# Designing a nanobody against an archaeal HxlR-type protein

The target is an HTH hxlR-type domain-containing protein from a Thermoprotei archaeon, possibly just one domain of it. Its site is mostly helical, mixing hydrophobic and charged side chains, and extends into the C-terminal tail.

Target sequence: MLRMGRNHIAVLIKLALKGEMLFTEIRRLTQGPYHYTEGILLDLKQWGLIEERRSGRKRVFKLTEKGKEIASFYLRFASQT

Starting nanobody: QVQLVESGGGPVEAGGSLRLSCAASGRTDNIAVMAWFRQAPGKEREFLSVLRLATNFISIADSVKGRFTMSRDPAKITVYLQMNGLKPEDTAVYYCAAINYDPDDDSQILNLQWDWGQGTQVTVSS

Computed backbone of the complex, before any changes:
Amino acid sequence: MLRMGRNHIAVLIKLALKGEMLFTEIRRLTQGPYHYTEGILLDLKQWGLIEERRSGRKRVFKLTEKGKEIASFYLRFASQT
Amino acid sequence: QVQLVESGGGPVEAGGSLRLSCAASGRTDNIAVMAWFRQAPGKEREFLSVLRLATNFISIADSVKGRFTMSRDPAKITVYLQMNGLKPEDTAVYYCAAINYDPDDDSQILNLQWDWGQGTQVTVSS
Repeated sequence: MLRMGRNHIAVLIKLALKGEMLFTEIRRLTQGPYHYTEGILLDLKQWGLIEERRSGRKRVFKLTEKGKEIASFYLRFASQT
Repeated sequence: QVQLVESGGGPVEAGGSLRLSCAASGRTDNIAVMAWFRQAPGKEREFLSVLRLATNFISIADSVKGRFTMSRDPAKITVYLQMNGLKPEDTAVYYCAAINYDPDDDSQILNLQWDWGQGTQVTVSS
């Protein structure tokens, strides 16, 4: 159903662990150009998993309640081997 | 590394209650997640609950929802599992687990690993 790639999952996990992230911090995580990172964030917003707010000139992202549930799913299967 | 010490296990009659504790020590400054798992003989390890320390978000597995609850001590890195309405099928070794995550190093974000406690035995008699 969801077409989540590795960077979508990484962003969800990092937001779950950190709480909130700036766009610049997310870009460091995705290690890609601006529009690539923006595409990842747009996907996550469209799926209802993250939300964005402005803090001055900074873009701040956090998980929605649905996003927290999805992130918990991925965390429960972290490195069980 | 992190040391996790579980306590509170033991024998209990069906329908009874137990409260498990897990105290973290050692390198606890970057603990991001703490969780409870269990493993019954001959079965795979089963996830029970998780707490994310930055947000205090708790998630409980559907199989034990309504009977088990997870909480933490706000003053220290200690988590609890309250187990009510215990059944013989709850007999297992219960493990505390933690994820350390350095917020300044994302190289392992998709390869996070649980550090495990030694476990505490819970035996539910009918």

Numbering runs sequentially along each chain, rather than by an antibody scheme. All structures and binding effects here are computed, with no experimental measurement. Every substitution is made in the binder, starting from the working design, which is the best so far.

## 1. Q113->E

Problem: Q113 in CDR3 rests against target S79. Is any binding penalty predicted from Q113->E?

Solution: None, and no bonus either, so Q113 stays. Glutamate still touches S79, suggesting that a charge is tolerated here. Binder L112 and W114 gain backbone hydrogen bonds to S79, and W116 meets target Q80, without net benefit.

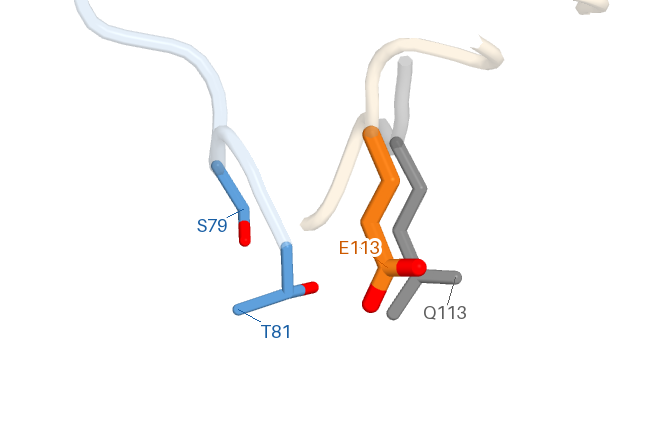
Q113->E beside target S79 and T81, with the old side chain gray, the new one orange and target residues blue. Only one of the repeated predictions is pictured each time, with dashes for its possible hydrogen bonds; only those that persist from model to model count as bonds in the text.

## 2. F57->L

Problem: F57 in CDR2 lies against target K68. What's the predicted binding outcome of F57->L?

Solution: No meaningful shift, so it is not kept. Leucine finds no lasting contact, and the binder moves, gaining packing with target L17 while losing it with R76. These and other changes may cancel out.

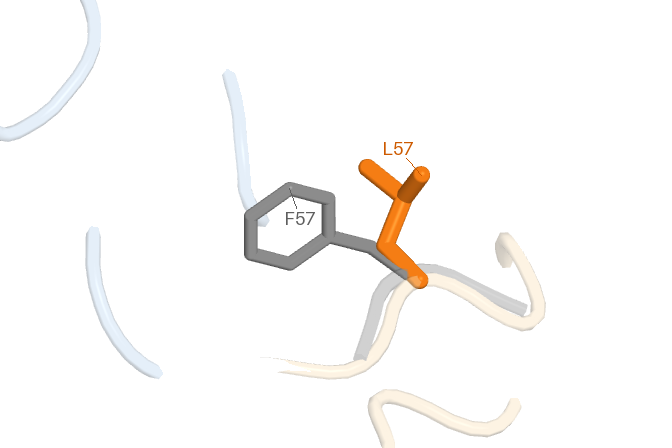
F57->L, with the old binder overlaid on the new pose.

## 3. Y101->R and L110->F

Problem: In CDR3, Y101 hydrogen-bonds to target K14 and touches K14 and L17, while L110 sits against target R6, I9 and A10. Do Y101->R and L110->F improve predicted binding, or are they a liability?

Solution: They're a liability and are dropped. The binder's placement becomes uncertain. Arginine may repel K14, or phenylalanine may crowd the helix, but the effects cannot be separated.

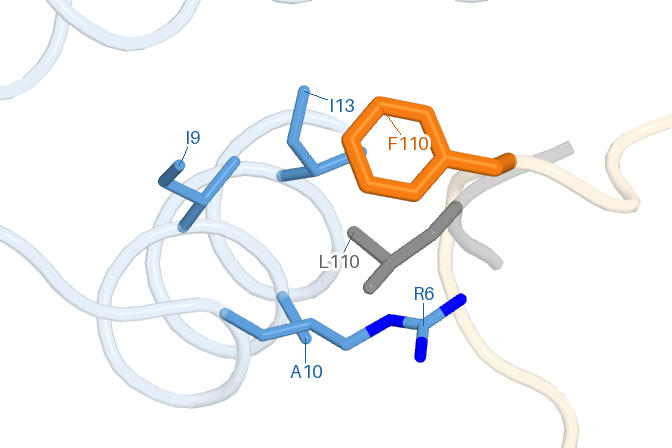
L110->F beside target R6, I9, A10 and I13.

## 4. I109->Y

Problem: I109 in CDR3 nestles against target A10, I13 and K14. Is any binding penalty expected from I109->Y?

Solution: Yes, a large one, so I109 stays. No reliable binding arrangement emerges. A long aromatic side chain probably overfills a space that suits isoleucine.

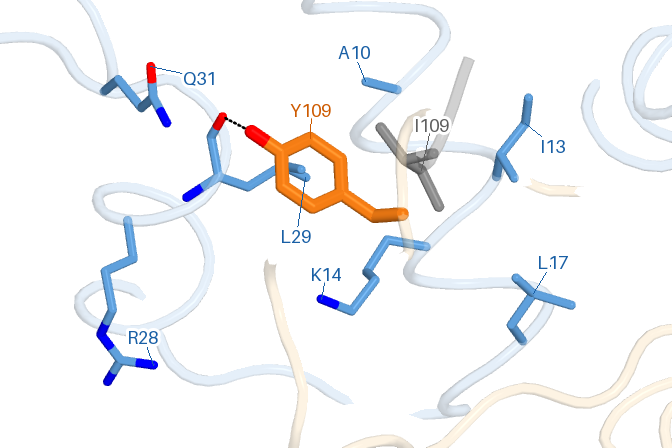
I109->Y among target residues including A10, I13, K14 and L17.

## 5. Y101->L and P103->K

Problem: Binder Y101 contacts target K14 and L17, and the backbone of its CDR3 neighbor P103 hydrogen-bonds to K14. What's the modelled binding outcome of Y101->L with P103->K?

Solution: A large reduction, and both are discarded. The complex is no longer clearly defined. Leucine lacks tyrosine's hydroxyl, while lysine removes proline's rigidity and brings positive charge near K14. Either could be responsible.

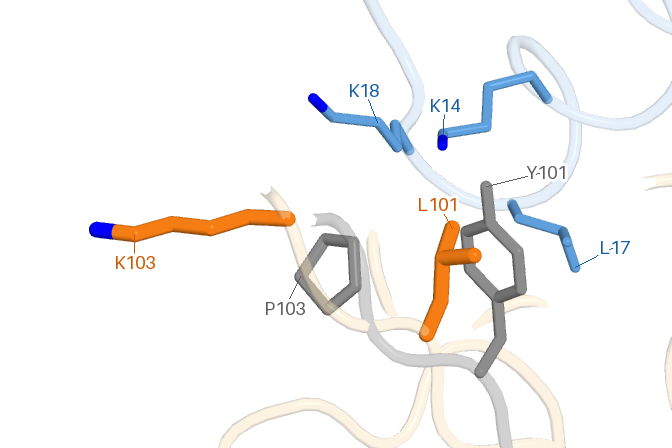
Y101->L and P103->K beside target K14, L17 and K18.

## 6. D106->T

Problem: D106 in CDR3 forms a salt bridge with target K14 and touches L29. Does D106->T improve predicted binding, or is it a liability?

Solution: It's a severe liability, so D106 stays. The binder cannot be placed reliably, probably because neutral threonine cannot replace the charge pairing with K14.

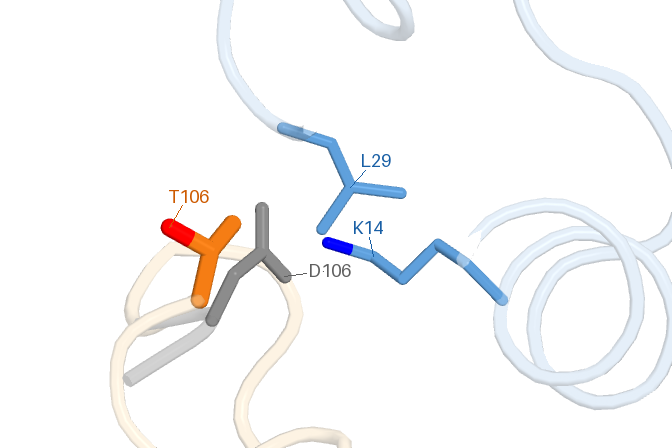
D106->T beside target K14 and L29.

## 7. D106->S

Problem: Serine offers a smaller, unbranched replacement for the same aspartate against target K14 and L29. Is any binding penalty computed for D106->S?

Solution: Yes, a heavy one, and serine is rejected. The pose is again uncertain. That both hydroxyl residues fare badly points toward the missing charge rather than threonine's branching.

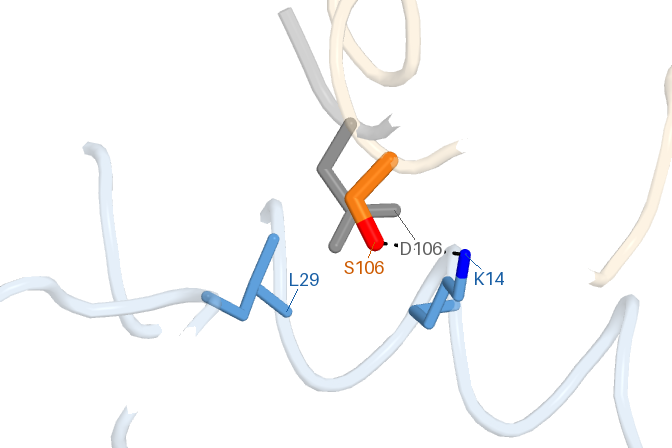
D106->S beside target K14 and L29.

## 8. L110->I

Problem: Binder L110 covers target R6, I9 and A10. What's the predicted binding outcome of L110->I?

Solution: A reduction, so leucine remains. No dependable pose is found. Isoleucine is equally large but branches closer to the backbone, so shape seems to matter as well as hydrophobicity.

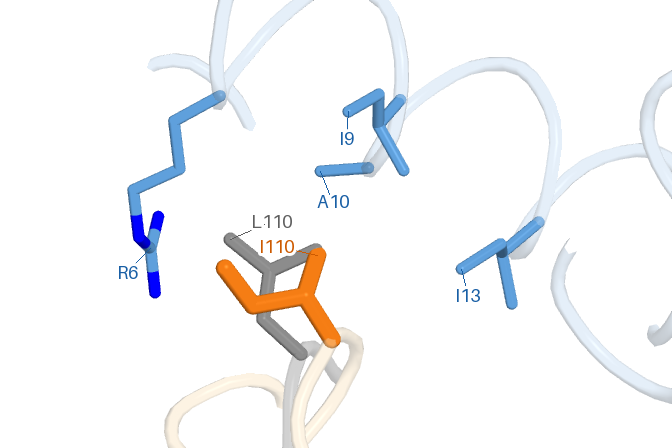
L110->I beside target R6, I9, A10 and I13.

## 9. S59->Y and D106->P

Problem: S59 in CDR2 only grazes target S72, while binder D106 pairs with target K14. Do S59->Y and D106->P improve modelled binding, or are they a liability?

Solution: They're a major liability, and neither is kept. The interface is unresolved. Losing the salt bridge could suffice, judging from designs 6 and 7, though proline's constraint or tyrosine's bulk may contribute.

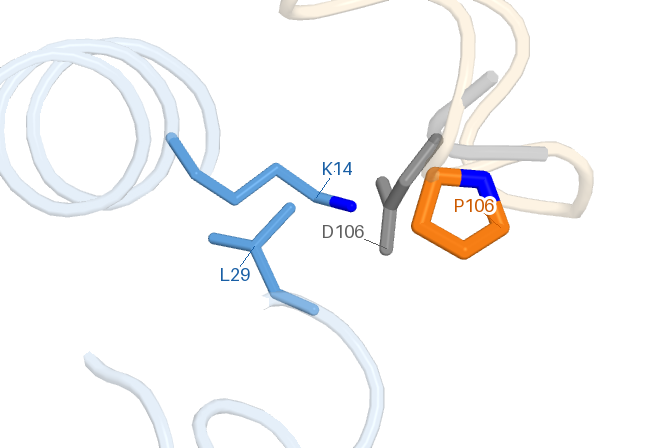
D106->P beside target K14 and L29.

## 10. F57->N

Problem: Binder F57 lays its ring against target K68, and asparagine is smaller and polar. Is any binding penalty predicted from F57->N?

Solution: None; it's a bonus, and this becomes the working design. Asparagine still touches K68. The contacts are otherwise unchanged and do not explain the gain.

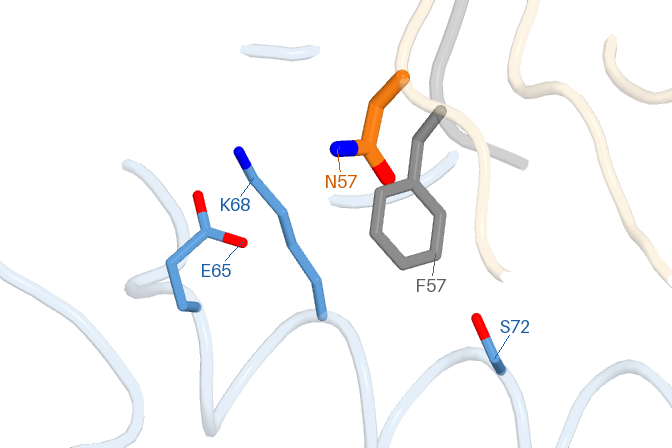
F57->N beside target E65, K68 and S72.

## 11. L112->Y

Problem: L112 in CDR3 shares a backbone-to-backbone hydrogen bond with target S79. What's the expected binding outcome of L112->Y?

Solution: A steep reduction, so L112 stays. The binder's position becomes doubtful. Tyrosine has the same backbone atoms, but its larger side chain may push them out of alignment with the target's tail.

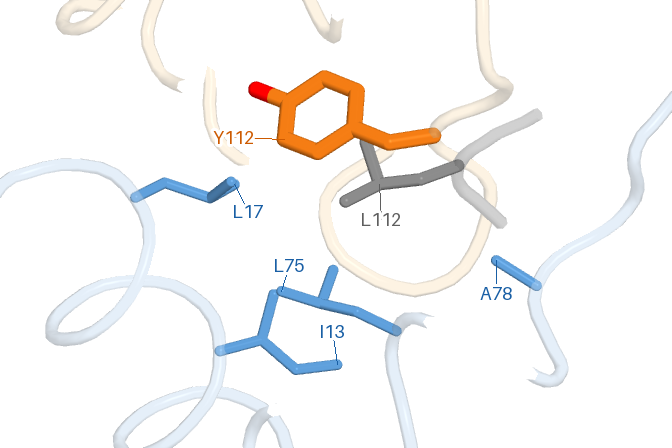
L112->Y beside target I13, L17, L75 and A78.

## 12. A32->F and W114->H

Problem: A32 in CDR1 brushes target L17. W114 in CDR3 rests on target A78 and hydrogen-bonds to the backbones of L75 and S79. Do A32->F and W114->H improve predicted binding, or are they a liability?

Solution: They're a serious liability and are dropped. No convincing complex emerges. Histidine may be too short to reproduce tryptophan's contacts, or phenylalanine may collide with L17.

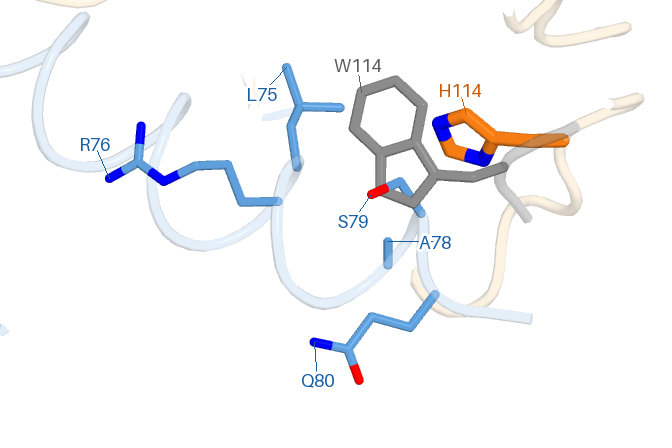
W114->H beside target L75, R76, A78, S79 and Q80.

## 13. I109->F

Problem: In the working design, I109 touches target I13 and K14. Is any binding penalty computed for I109->F?

Solution: Yes, a large one, and isoleucine remains. As with tyrosine, the pose is uncertain. Phenylalanine has no hydroxyl, so the bulky ring is the likely shared problem.

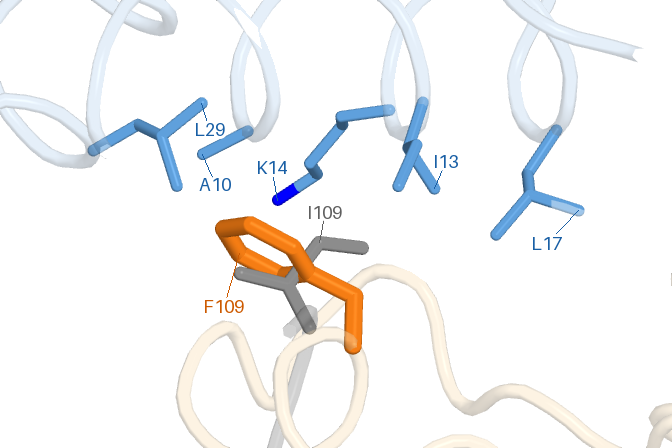
I109->F beside target A10, I13, K14, L17 and L29.

## 14. A54->D

Problem: A54 in CDR2 sits against target K18. What's the modelled binding outcome of A54->D?

Solution: A reduction, so alanine stays. Aspartate makes no persistent contact, despite the nearby lysine. The binder shifts, gaining packing with target L17 but losing contacts with S72 and R76. Opposite charges probably help only when geometry lets them pair.

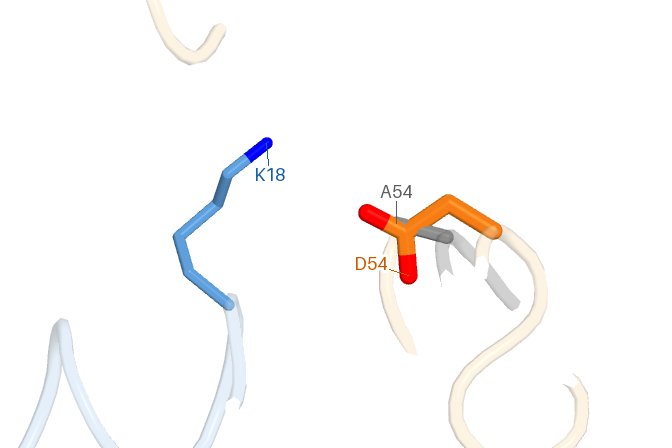
A54->D near target K18, with the old binder overlaid on the new pose.

## 15. Y101->K

Problem: Binder Y101 lies across target K14 and L17 and hydrogen-bonds to K14. Does Y101->K improve predicted binding, or is it a liability?

Solution: It's a liability and is not kept. Lysine holds no stable contact, and binder N57 loses target K68. A flexible, positive side chain likely makes a poor substitute for a ring beside positive K14.

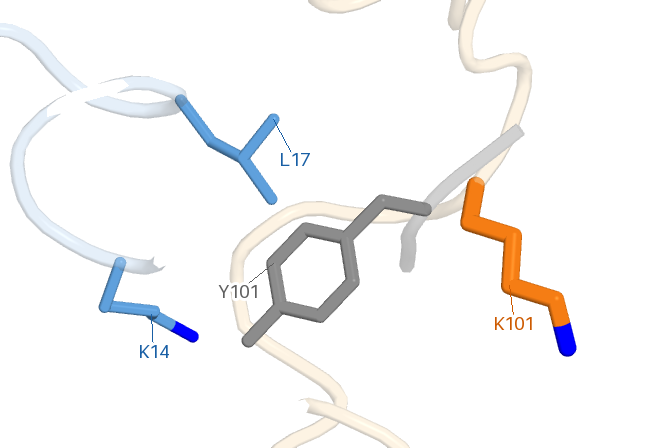
Y101->K beside target K14 and L17.

## 16. R52->L

Problem: R52 in CDR2 touches target A16 and hydrogen-bonds to S72. Is any binding penalty expected from R52->L?

Solution: None; it's a bonus, and L52 joins N57 in the working design. Leucine keeps the A16 contact without the hydrogen bond, and binder T55 now reaches target K68. Removing a positive charge near K68 may let the loop settle closer.

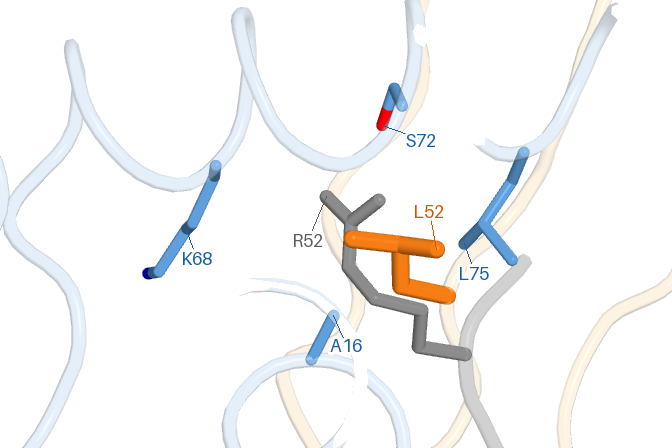
R52->L beside target A16, K68, S72 and L75.

## 17. V33->S and I99->Y

Problem: V33 in CDR1 lightly touches target L17 and L75, and I99 in CDR3 skims target L75 and A78. What's the predicted binding outcome of V33->S with I99->Y?

Solution: A large reduction, so both are discarded. Serine keeps the faint contacts, tyrosine meets L17, and binder L52 and L112 gain packing with L75. These added contacts do not explain the loss; the binder's own packing may suffer.

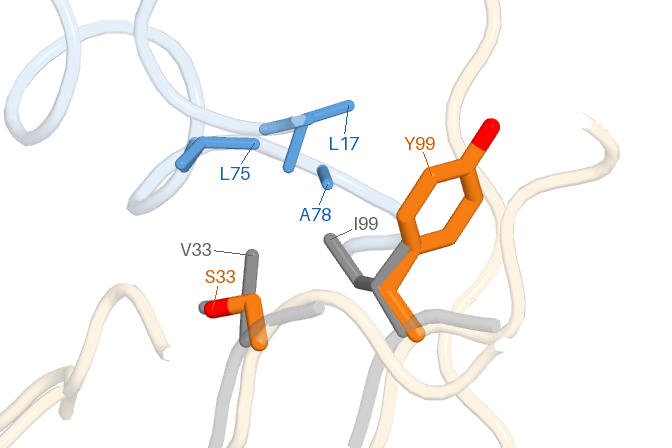
V33->S and I99->Y beside target L17, L75 and A78.

## 18. A54->E and L110->I

Problem: Binder A54 touches target K18, and binder L110 touches target R6, I9 and A10. Do A54->E and L110->I improve computed binding, or are they a liability?

Solution: They're a liability, and neither is kept. Both positions retain their contacts, but glutamate forms no salt bridge, and binder T55 loses target K68. L110->I is unfavorable alone in design 8, so glutamate's share is unclear.

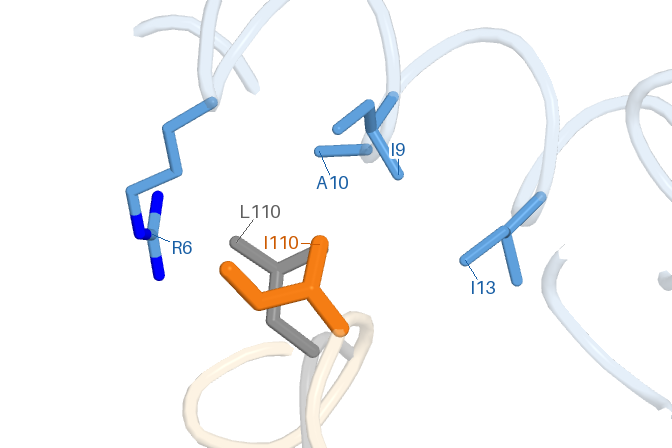
L110->I beside target R6, I9, A10 and I13.

## 19. N57->F and Q113->Y

Problem: Binder N57 touches target K68, and binder Q113 touches target S79. Is any binding penalty predicted from N57->F, which restores the original residue, together with Q113->Y?

Solution: None; it's a large bonus, and both enter the working design. F57 now spans target E65, K68 and E69, binder S59 hydrogen-bonds to E69, and Y113 keeps the S79 contact. Phenylalanine may fit better beside L52 than beside R52, or tyrosine may cover the tail better. Neither substitution can be credited alone.

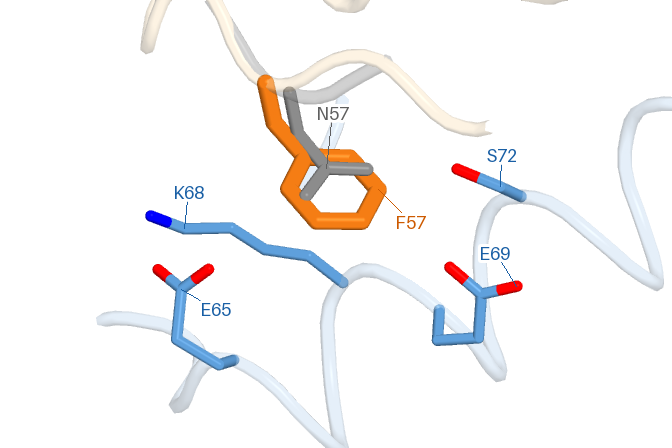
N57->F beside target E65, K68, E69 and S72.

## The resulting nanobody

Design 19 is the best overall, with a confidently modelled interface and far better predicted binding than the start. Because position 57 returns to phenylalanine, it differs only by R52->L and Q113->Y.

Final sequence: QVQLVESGGGPVEAGGSLRLSCAASGRTDNIAVMAWFRQAPGKEREFLSVLLLATNFISIADSVKGRFTMSRDPAKITVYLQMNGLKPEDTAVYYCAAINYDPDDDSQILNLYWDWGQGTQVTVSS

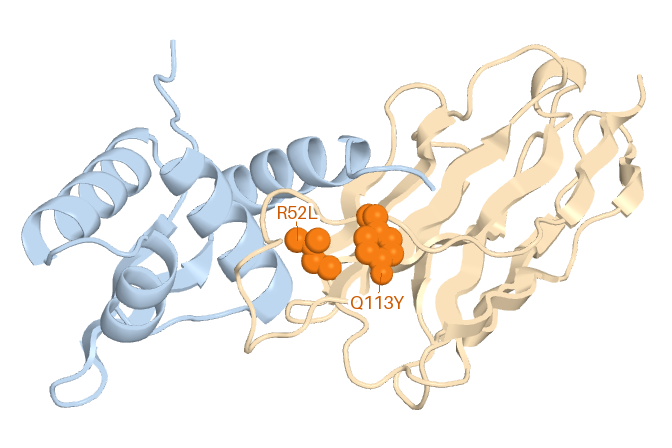
The final complex, with the target pale blue, the binder pale orange and side chains that differ from the start as orange spheres.

## What this target wants

The predictions favor a CDR3 that surrounds target K14 with the negative charge of D106, the ring of Y101 and the backbone of P103. Along the same target helix, they favor aliphatic side chains of particular shapes, binder I109 and L110. At the target's tail, binder L112 and W114 supply backbone hydrogen bonds to S79, while framework F47 and W116 rest on target R76 and Q80.

In CDR2, they favor hydrophobic L52 against target A16 and small A54 against target K18. Binder position 57 appears to depend on context: asparagine is preferred in the starting background, but the best combination has F57 with L52 and Y113.

The predictions argue against removing the binder's charge at 106, putting aromatic rings at 109 or 112, placing positive charge at 101 or adding an acid at 54. Enlarging 32 or 99 and shrinking 33 or 114 also look risky, though that evidence comes only from paired substitutions.